# Designing a minibinder for a Streptomyces leucine-rich repeat protein

The target was a leucine-rich repeat domain-containing protein from Streptomyces.

Target sequence: MLEYLVLDNTDVVDLQPLRELRCLTFLSAAGTDVLDIADVPESLEQLSLSQTKVSDIARVRSLTSLRRINLDYAPVRDLRPLSDVPTLKYVSLLQAQAGIPEDLELRGVEVNYRSWPAW

Starting binder: MRPFPLDVIEDLAERRGIDWDYLKRAVAYRTEDGDVILSLEYYDPDDPDGRIYSARFRRTPDSDEFVEI

This is the structural model for those sequences.
Amino acid sequence: MLEYLVLDNTDVVDLQPLRELRCLTFLSAAGTDVLDIADVPESLEQLSLSQTKVSDIARVRSLTSLRRINLDYAPVRDLRPLSDVPTLKYVSLLQAQAGIPEDLELRGVEVNYRSWPAW
Amino acid sequence: MRPFPLDVIEDLAERRGIDWDYLKRAVAYRTEDGDVILSLEYYDPDDPDGRIYSARFRRTPDSDEFVEI
Repeated sequence: MLEYLVLDNTDVVDLQPLRELRCLTFLSAAGTDVLDIADVPESLEQLSLSQTKVSDIARVRSLTSLRRINLDYAPVRDLRPLSDVPTLKYVSLLQAQAGIPEDLELRGVEVNYRSWPAW
Repeated sequence: MRPFPLDVIEDLAERRGIDWDYLKRAVAYRTEDGDVILSLEYYDPDDPDGRIYSARFRRTPDSDEFVEI
């Protein structure tokens, strides 16, 4: 069963089929027109949404294994859901429209405001 | 139309004889020419050495179908 999926710069828009991928730990949908992440599987450890249309990241509260998220150039205005992800170690936020919640920095979460390299 | 249909990965694995439980990685990307390349990495359940195998497919902008390359 798939453990690693990259869809970068494809024309994917609907992630509903991913809900059944119970072993998936890595997903990148960078550069796609994805809007909705409600169906990404709870097993994810790494998620890239760079240059997507995603604005609502409330789903991350269900991603109990999530360690790394890339939101570069994504139109997210509310980053507070990230505070509810205790496993989170790394956030990339180039061109983010909202400030990172202070508790993430106090927990030692690495916050990257630079583009590309960590992803 | 042209959303990338994610169920195509399962369909291609089945057609290629790849055991779904042993398919581990899928990488899709668009080339500069507009092709979509799909690379699958899998194990053979009958291979005791645990070797990694791959299969690659291409969909051109004017086609609905992936063709193995």

Every structure and binding effect described here was predicted by computation rather than measured.

## The binder's first strand and helix

Step 1 made two substitutions in the starting binder: p.Arg2Pro, in a loop that grazed target Asp11, and p.Arg25Phe, where the first strand rested against target Tyr4. The predicted effect on binding was unfavorable. Both contacts persisted, but binder Val27 lost its hold on Tyr4, perhaps disturbed by the new ring.

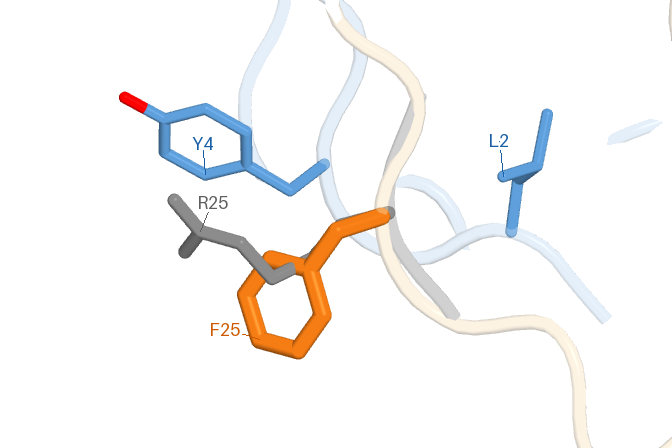
The p.Arg25Phe site, with the old side chain gray, the new one orange, and target Leu2 and Tyr4 blue. Only one of the repeated predictions is pictured each time, with dashes for its possible hydrogen bonds; the description keeps to bonds found in a majority of the models.

Step 2 combined p.Leu6Met and p.Lys24Arg. The helix leucine had touched target Leu7, Val12, Leu15, Pro17 and Leu18, while the strand lysine formed a salt bridge with target Glu3. Predicted affinity went down. Arginine kept that bridge, methionine met target Pro17, Leu18 and Leu21, and binder Arg59 lost its bridge to target Asp11. Flexible methionine may have suited this hydrophobic patch less well.

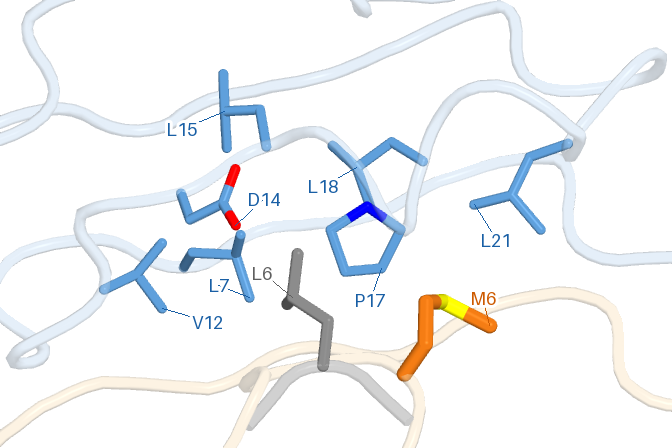
The p.Leu6Met site among target Leu7, Val12, Leu15, Pro17, Leu18 and Leu21.

Step 3 changed the same helix residue with p.Leu6Val, adding p.Leu23Asp at a loop contact with target Met1 and Leu2, and p.Val27Phe at a strand contact with target Tyr4 and Val6. In predicted binding, the variant underperformed its parent, the best design so far. The binder sat differently, with Val6 on target Phe26 and Phe27 on target Leu2. Putting a charge at a hydrophobic contact may have encouraged the move.

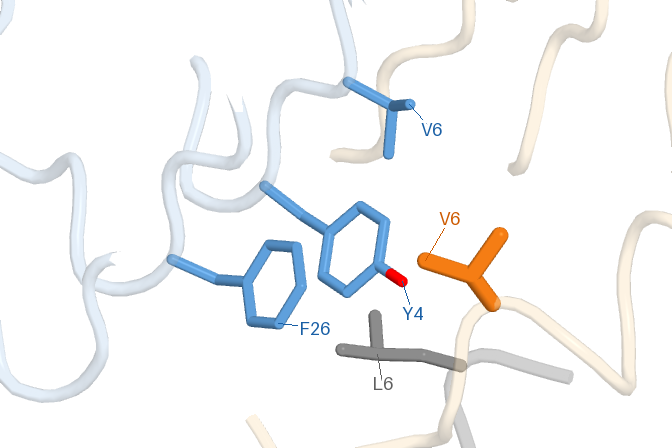
The p.Leu6Val site with target Tyr4, Val6 and Phe26, the old binder overlaid on the new pose.

Step 4 introduced p.Pro3Lys, p.Leu23Phe and p.Lys24Tyr, replacing residues that brushed target Asp11, nestled against Leu2 and paired with Glu3, respectively. When these were modeled, the complex was greatly destabilized. Lys3 found no lasting partner, and both aromatic residues kept their backbone hydrogen bonds but lost their side-chain contacts. Binder Trp20 also lost its bond to target Met1. Backbone pairing alone was apparently not enough.

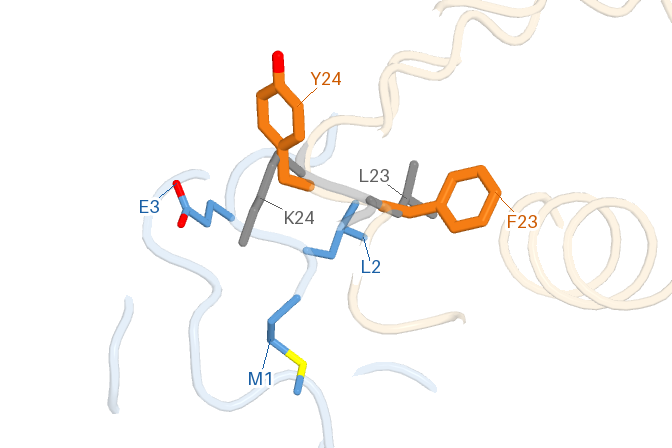
The p.Lys24Tyr and p.Leu23Phe sites beside target Met1, Leu2 and Glu3.

## Along the target's strand and the loop beyond it

Step 5 brought p.Tyr29Lys, p.Arg30Gly and p.Val36Ile. Tyr29 had skimmed target Asp8 and Thr10, and Val36, on the second strand, scarcely reached Thr10. Arg30 had hydrogen-bonded to target Asn9 and formed a salt bridge with Asp11. The computed effect was favorable, and this variant became the parent. Lys29 now leaned on target Val6, Ile36 on target Thr10, and Gly30 bonded backbone to backbone with target Asp8. Glycine's flexibility may have extended the strand pairing while the larger isoleucine filled a gap, though no substitution was tested alone.

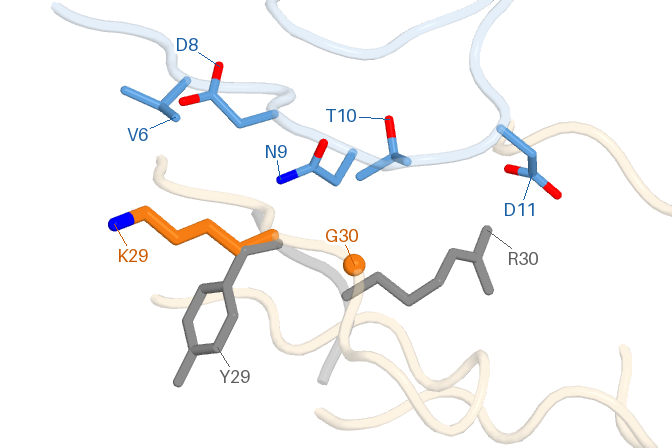
The p.Arg30Gly and p.Tyr29Lys sites with target Val6, Asp8, Asn9, Thr10 and Asp11.

Step 6 tried p.Phe4Val, p.Val27Tyr and p.Ala28Asp. Loop residue Phe4 had covered target Leu7, Asp11 and Val12, and Val27 lay against target Tyr4 and Val6. Ala28 touched target Leu7 while bonding to the backbone of Val6 and Asp8. Predicted affinity fell sharply. The binder could not be placed reliably, so a charge crowded against Leu7 was only one possible cause.

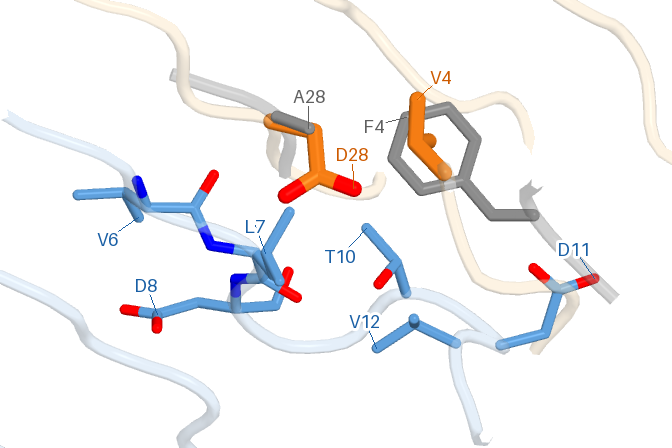
The p.Phe4Val and p.Ala28Asp sites, overlaid on the earlier pose, near target Val6, Leu7, Asp8, Asp11 and Val12.

Step 7 revisited two of those contacts with target Leu7 through p.Phe4Met and p.Ala28Gly. Modeled binding roughly paralleled that of the parent, which was retained. Both positions gave up Leu7 but kept their hydrogen bonds. Binder Lys29 left target Val6, while binder Pro3 gained target Val13, possibly offsetting the losses.

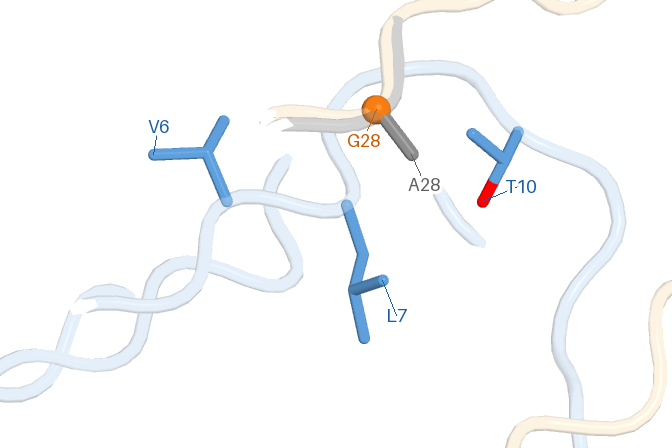
The p.Ala28Gly site beside target Val6, Leu7 and Thr10.

Step 8 applied p.Arg25His, p.Lys29Leu and p.Ile36Leu to strand residues facing target Tyr4, Val6 and Thr10, respectively. Once modeled, the complex was less stable. His25 and Leu36 preserved their contacts, whereas Leu29 only brushed the target. Looser packing may have contributed, but the contacts singled out no culprit.

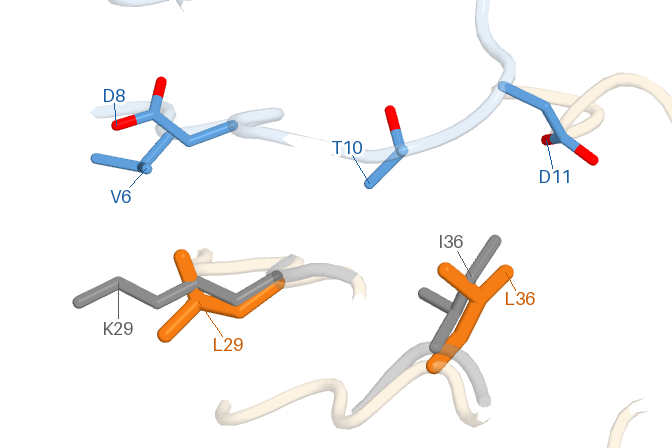
The p.Lys29Leu and p.Ile36Leu sites with target Val6, Asp8, Thr10 and Asp11.

Step 9 paired p.Ala28Arg with p.Lys29Leu, where alanine had bonded to the backbone of target Val6 and Asp8, and lysine had touched Val6. The predicted effect was strongly unfavorable. Arg28 met target Thr10 without those backbone bonds, Leu29 had no stable contact, and binder Ile36 and Arg59 lost their partners. Arginine was probably too large for the strands to stay paired there.

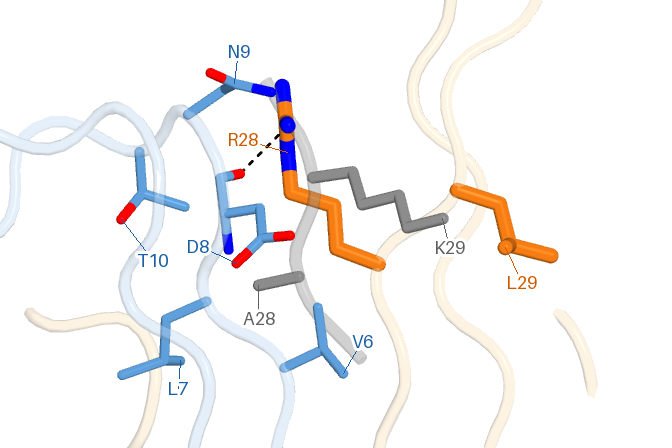
The p.Ala28Arg and p.Lys29Leu sites along target Val6 through Thr10.

Step 10 made p.Arg2Met, p.Leu23Gln and p.Ile36Val, at positions that grazed target Asp11 and pressed against Leu2 and Thr10, respectively. Computed affinity dropped. Met2 and Val36 behaved much like their predecessors, but Gln23, although bonded to the backbone of target Met1 and Leu2, no longer packed against Leu2. A polar amide was likely a poor substitute for leucine there.

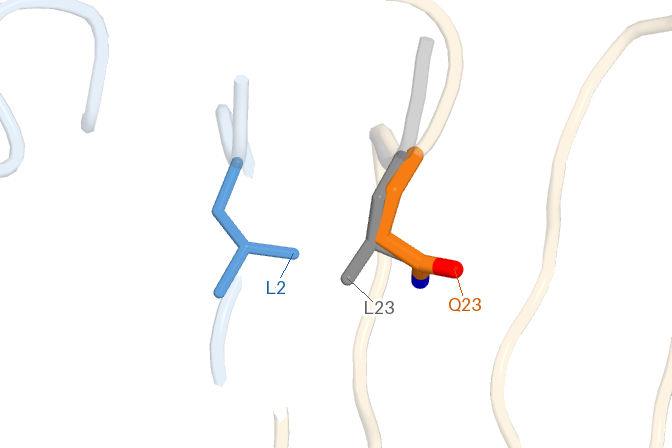
The p.Leu23Gln site next to target Leu2.

Step 11 combined p.Arg25Ser, at the contact with target Tyr4, and p.Arg59Ile, at the third strand's salt bridge to target Asp11. The variant was predicted to underperform the parent. Serine still reached Tyr4, but Ile59 made no lasting contact, and binder Phe4, Trp20 and Ala26 lost contacts with target Leu7, Met1 and Leu2, respectively. That suggested a loosening across the interface.

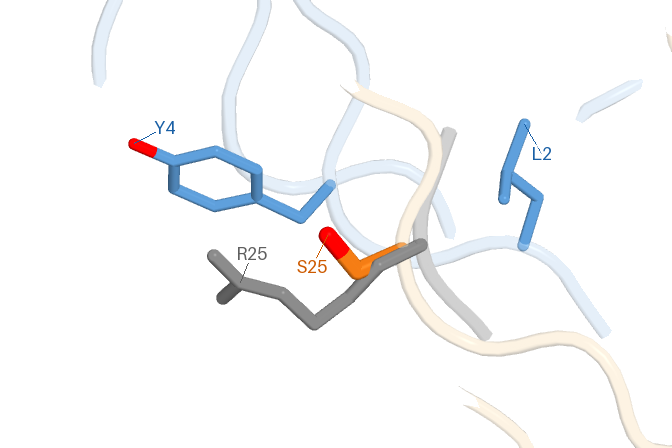
The p.Arg25Ser site with target Leu2 and Tyr4.

Step 12 introduced p.Arg25Trp opposite target Tyr4, plus p.Ala28Val and p.Gly30Arg at the small residues bonded to the backbone of target Asp8. In the model, the complex was destabilized. Trp25 kept Tyr4 and Val28 touched target Leu7 and Thr10, but the bonds to Asp8 disappeared, as did contacts from binder Lys29, Ile36 and Arg59. Added bulk seemed to pry this end of the strand away.

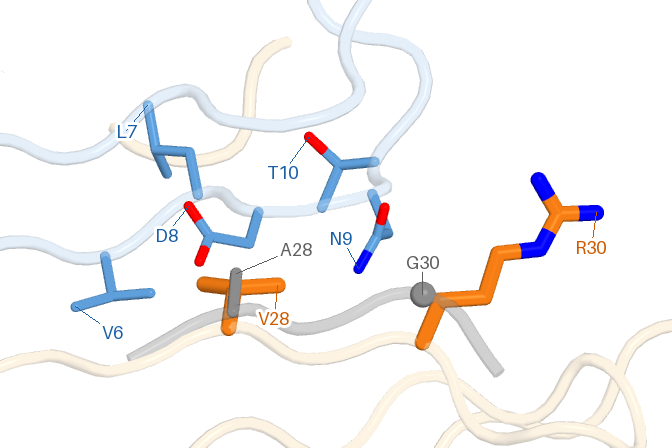
The p.Ala28Val and p.Gly30Arg sites along target Val6 through Thr10.

## The binder's loops and the strand beside them

Step 13 joined p.Phe4His with p.Lys29Leu. Phenylalanine had covered target Leu7, Asp11 and Val12, and lysine had rested on target Val6. The predicted effect was favorable, and both were carried into the new parent. His4 lay against target Val12 and Pro17 and hydrogen-bonded to the backbone of Asp14. Leu29 met target Asp8, and binder Arg59 lost its salt bridge. Histidine may have helped by offering both a ring and a polar group, although its contribution was not isolated.

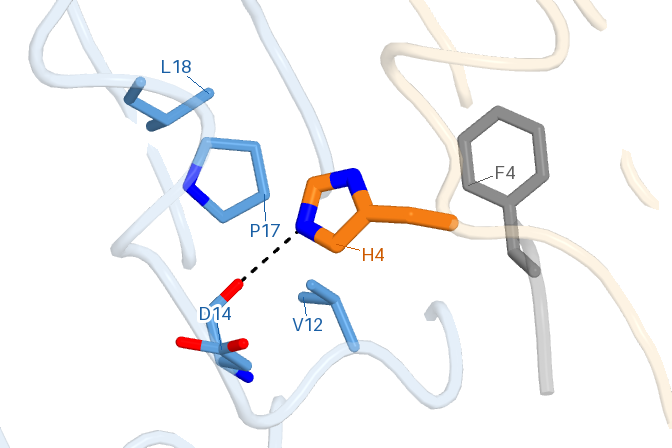
The p.Phe4His site with target Val12, Asp14, Pro17 and Leu18, the old binder overlaid on the new pose.

Step 14 tried p.Leu23Ile, p.Lys24Ala and p.Ala26Leu. Leu23 and Ala26 had both touched target Leu2, and Lys24 had paired with target Glu3. Predicted affinity fell steeply. Leu26 reached target Leu2 and Leu5, but Ile23 lost its packing and Ala24 could not form the salt bridge. Contacts also shifted around binder His4, Pro5 and Leu6. The gains, including a bridge from binder Arg2 to target Asp11, apparently did not compensate.

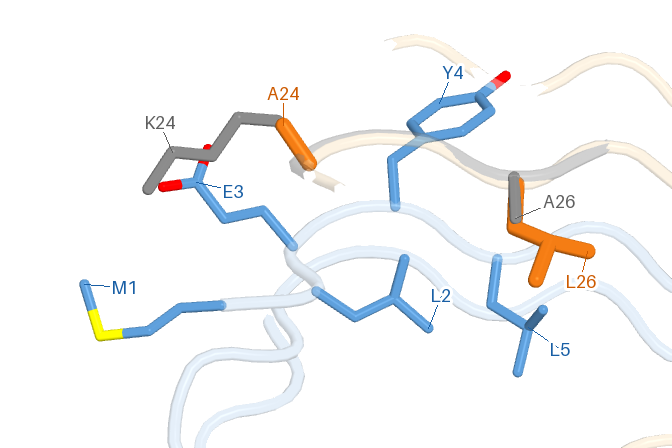
The p.Ala26Leu and p.Lys24Ala sites along target Met1 through Leu5.

Step 15 made p.Asp21Glu, p.Leu23Ile and p.Arg25Asn. The loop aspartate had bonded to the backbone of target Met1, the leucine held Met1 and Leu2, and the arginine touched Tyr4. Modeled binding trailed the parent's by a wide margin. Glu21 and Asn25 kept their contacts, but Ile23 retained only its backbone bond to Leu2, and binder Trp20 released Met1. Isoleucine branches closer to the backbone than leucine, which may have distorted the fit.

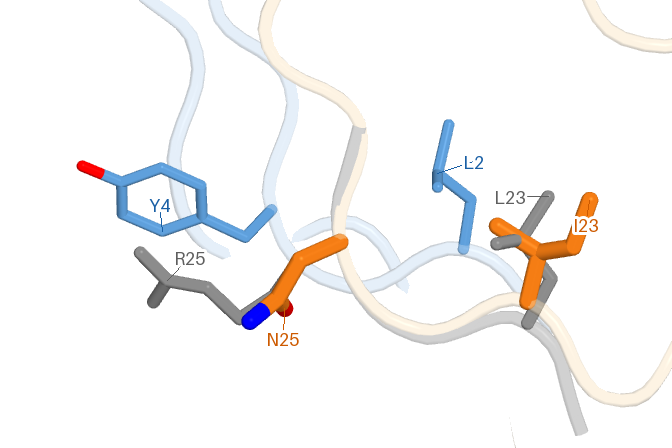
The p.Leu23Ile and p.Arg25Asn sites beside target Leu2 and Tyr4.

Step 16 placed p.Pro5Lys in the helix, where proline touched target Leu7 and Val12, and p.Asp21Asn and p.Leu23Arg in the loop holding target Met1 and Leu2. When these were modeled, the complex was severely destabilized. No dependable binding arrangement emerged, leaving the new charges at hydrophobic contacts as a plausible but unconfirmed explanation.

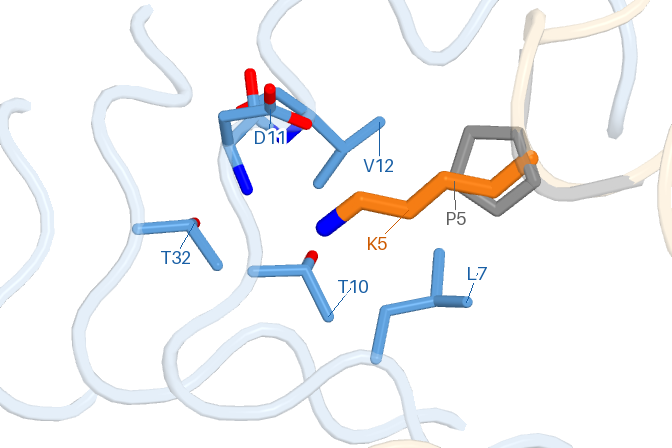
The p.Pro5Lys site, overlaid on the earlier pose, near target Leu7, Thr10, Asp11, Val12 and Thr32.

Step 17 combined p.Lys24Asn, at the salt bridge to target Glu3, with p.Gly30Gln, at a backbone bond to target Asp8. The expected effect on binding was unfavorable. Asn24 touched Glu3 without the charge pairing, Gln30 moved to target Asn9, and binder Ala28 and Leu29 also let go of Asp8. Both ends of the strand had probably loosened.

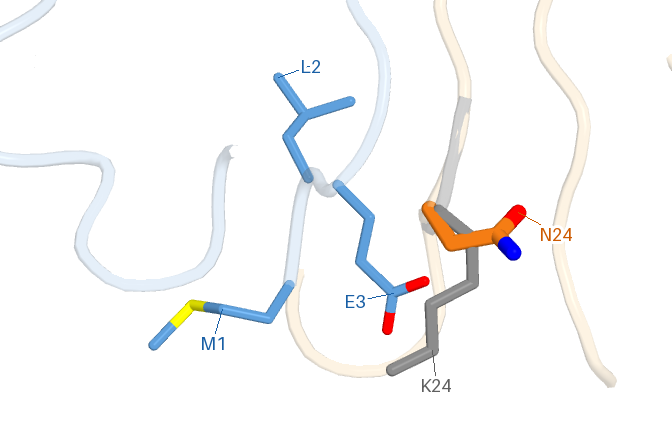
The p.Lys24Asn site with target Met1, Leu2 and Glu3.

Step 18 applied p.Asp21Glu and p.Leu23Val to the loop holding target Met1 and Leu2. Predicted binding fell short of the parent's. Glu21 kept its backbone bond, but Val23 and binder Trp20 each lost their bond to Met1 and their packing against Leu2. Valine may have shared isoleucine's shape problem.

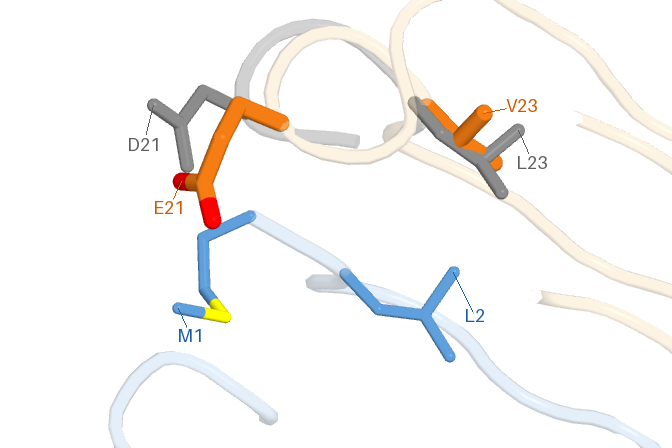
The p.Leu23Val and p.Asp21Glu sites beside target Met1 and Leu2.

## The whole interface

The best design came from step 13 and carried p.Phe4His, p.Tyr29Leu, p.Arg30Gly and p.Val36Ile relative to the start. It was predicted to bind far better than the starting binder, through a confidently modeled interface.

Final binder: MRPHPLDVIEDLAERRGIDWDYLKRAVALGTEDGDIILSLEYYDPDDPDGRIYSARFRRTPDSDEFVEI

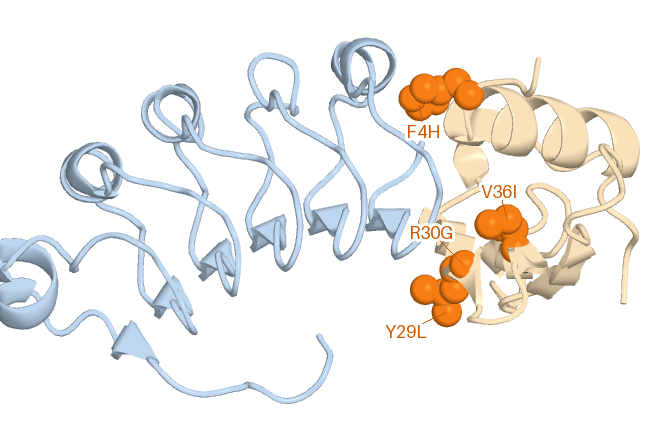
The final complex, with the target pale blue, the binder pale orange, and side chains that differ from the start as orange spheres.

The predictions favored a binder whose residues 20 to 30 paired, backbone to backbone, with the target from Met1 to Asp8. Along that stretch they preferred leucine at 23 against target Leu2, lysine at 24 opposite Glu3, alanine or glycine at 28, and glycine at 30. The best design also kept Arg25, Ala26 and Val27 along the target's strand, although the contacts did not explain any preference for that arginine.

Around this pairing, the favored binder placed Pro5 and Leu6 on hydrophobic target residues, a hydrogen-bonding histidine at 4 near target Asp14, and aliphatic side chains at 29 and 36 against target Asp8 and Thr10. Salt bridges to target Asp11 appeared dispensable.

Because substitutions always came in groups, these preferences remained inferences. The predictions argued most consistently against replacing binder Leu23, even with isoleucine or valine, removing the positive charge at 24, and adding bulk at 28 or 30.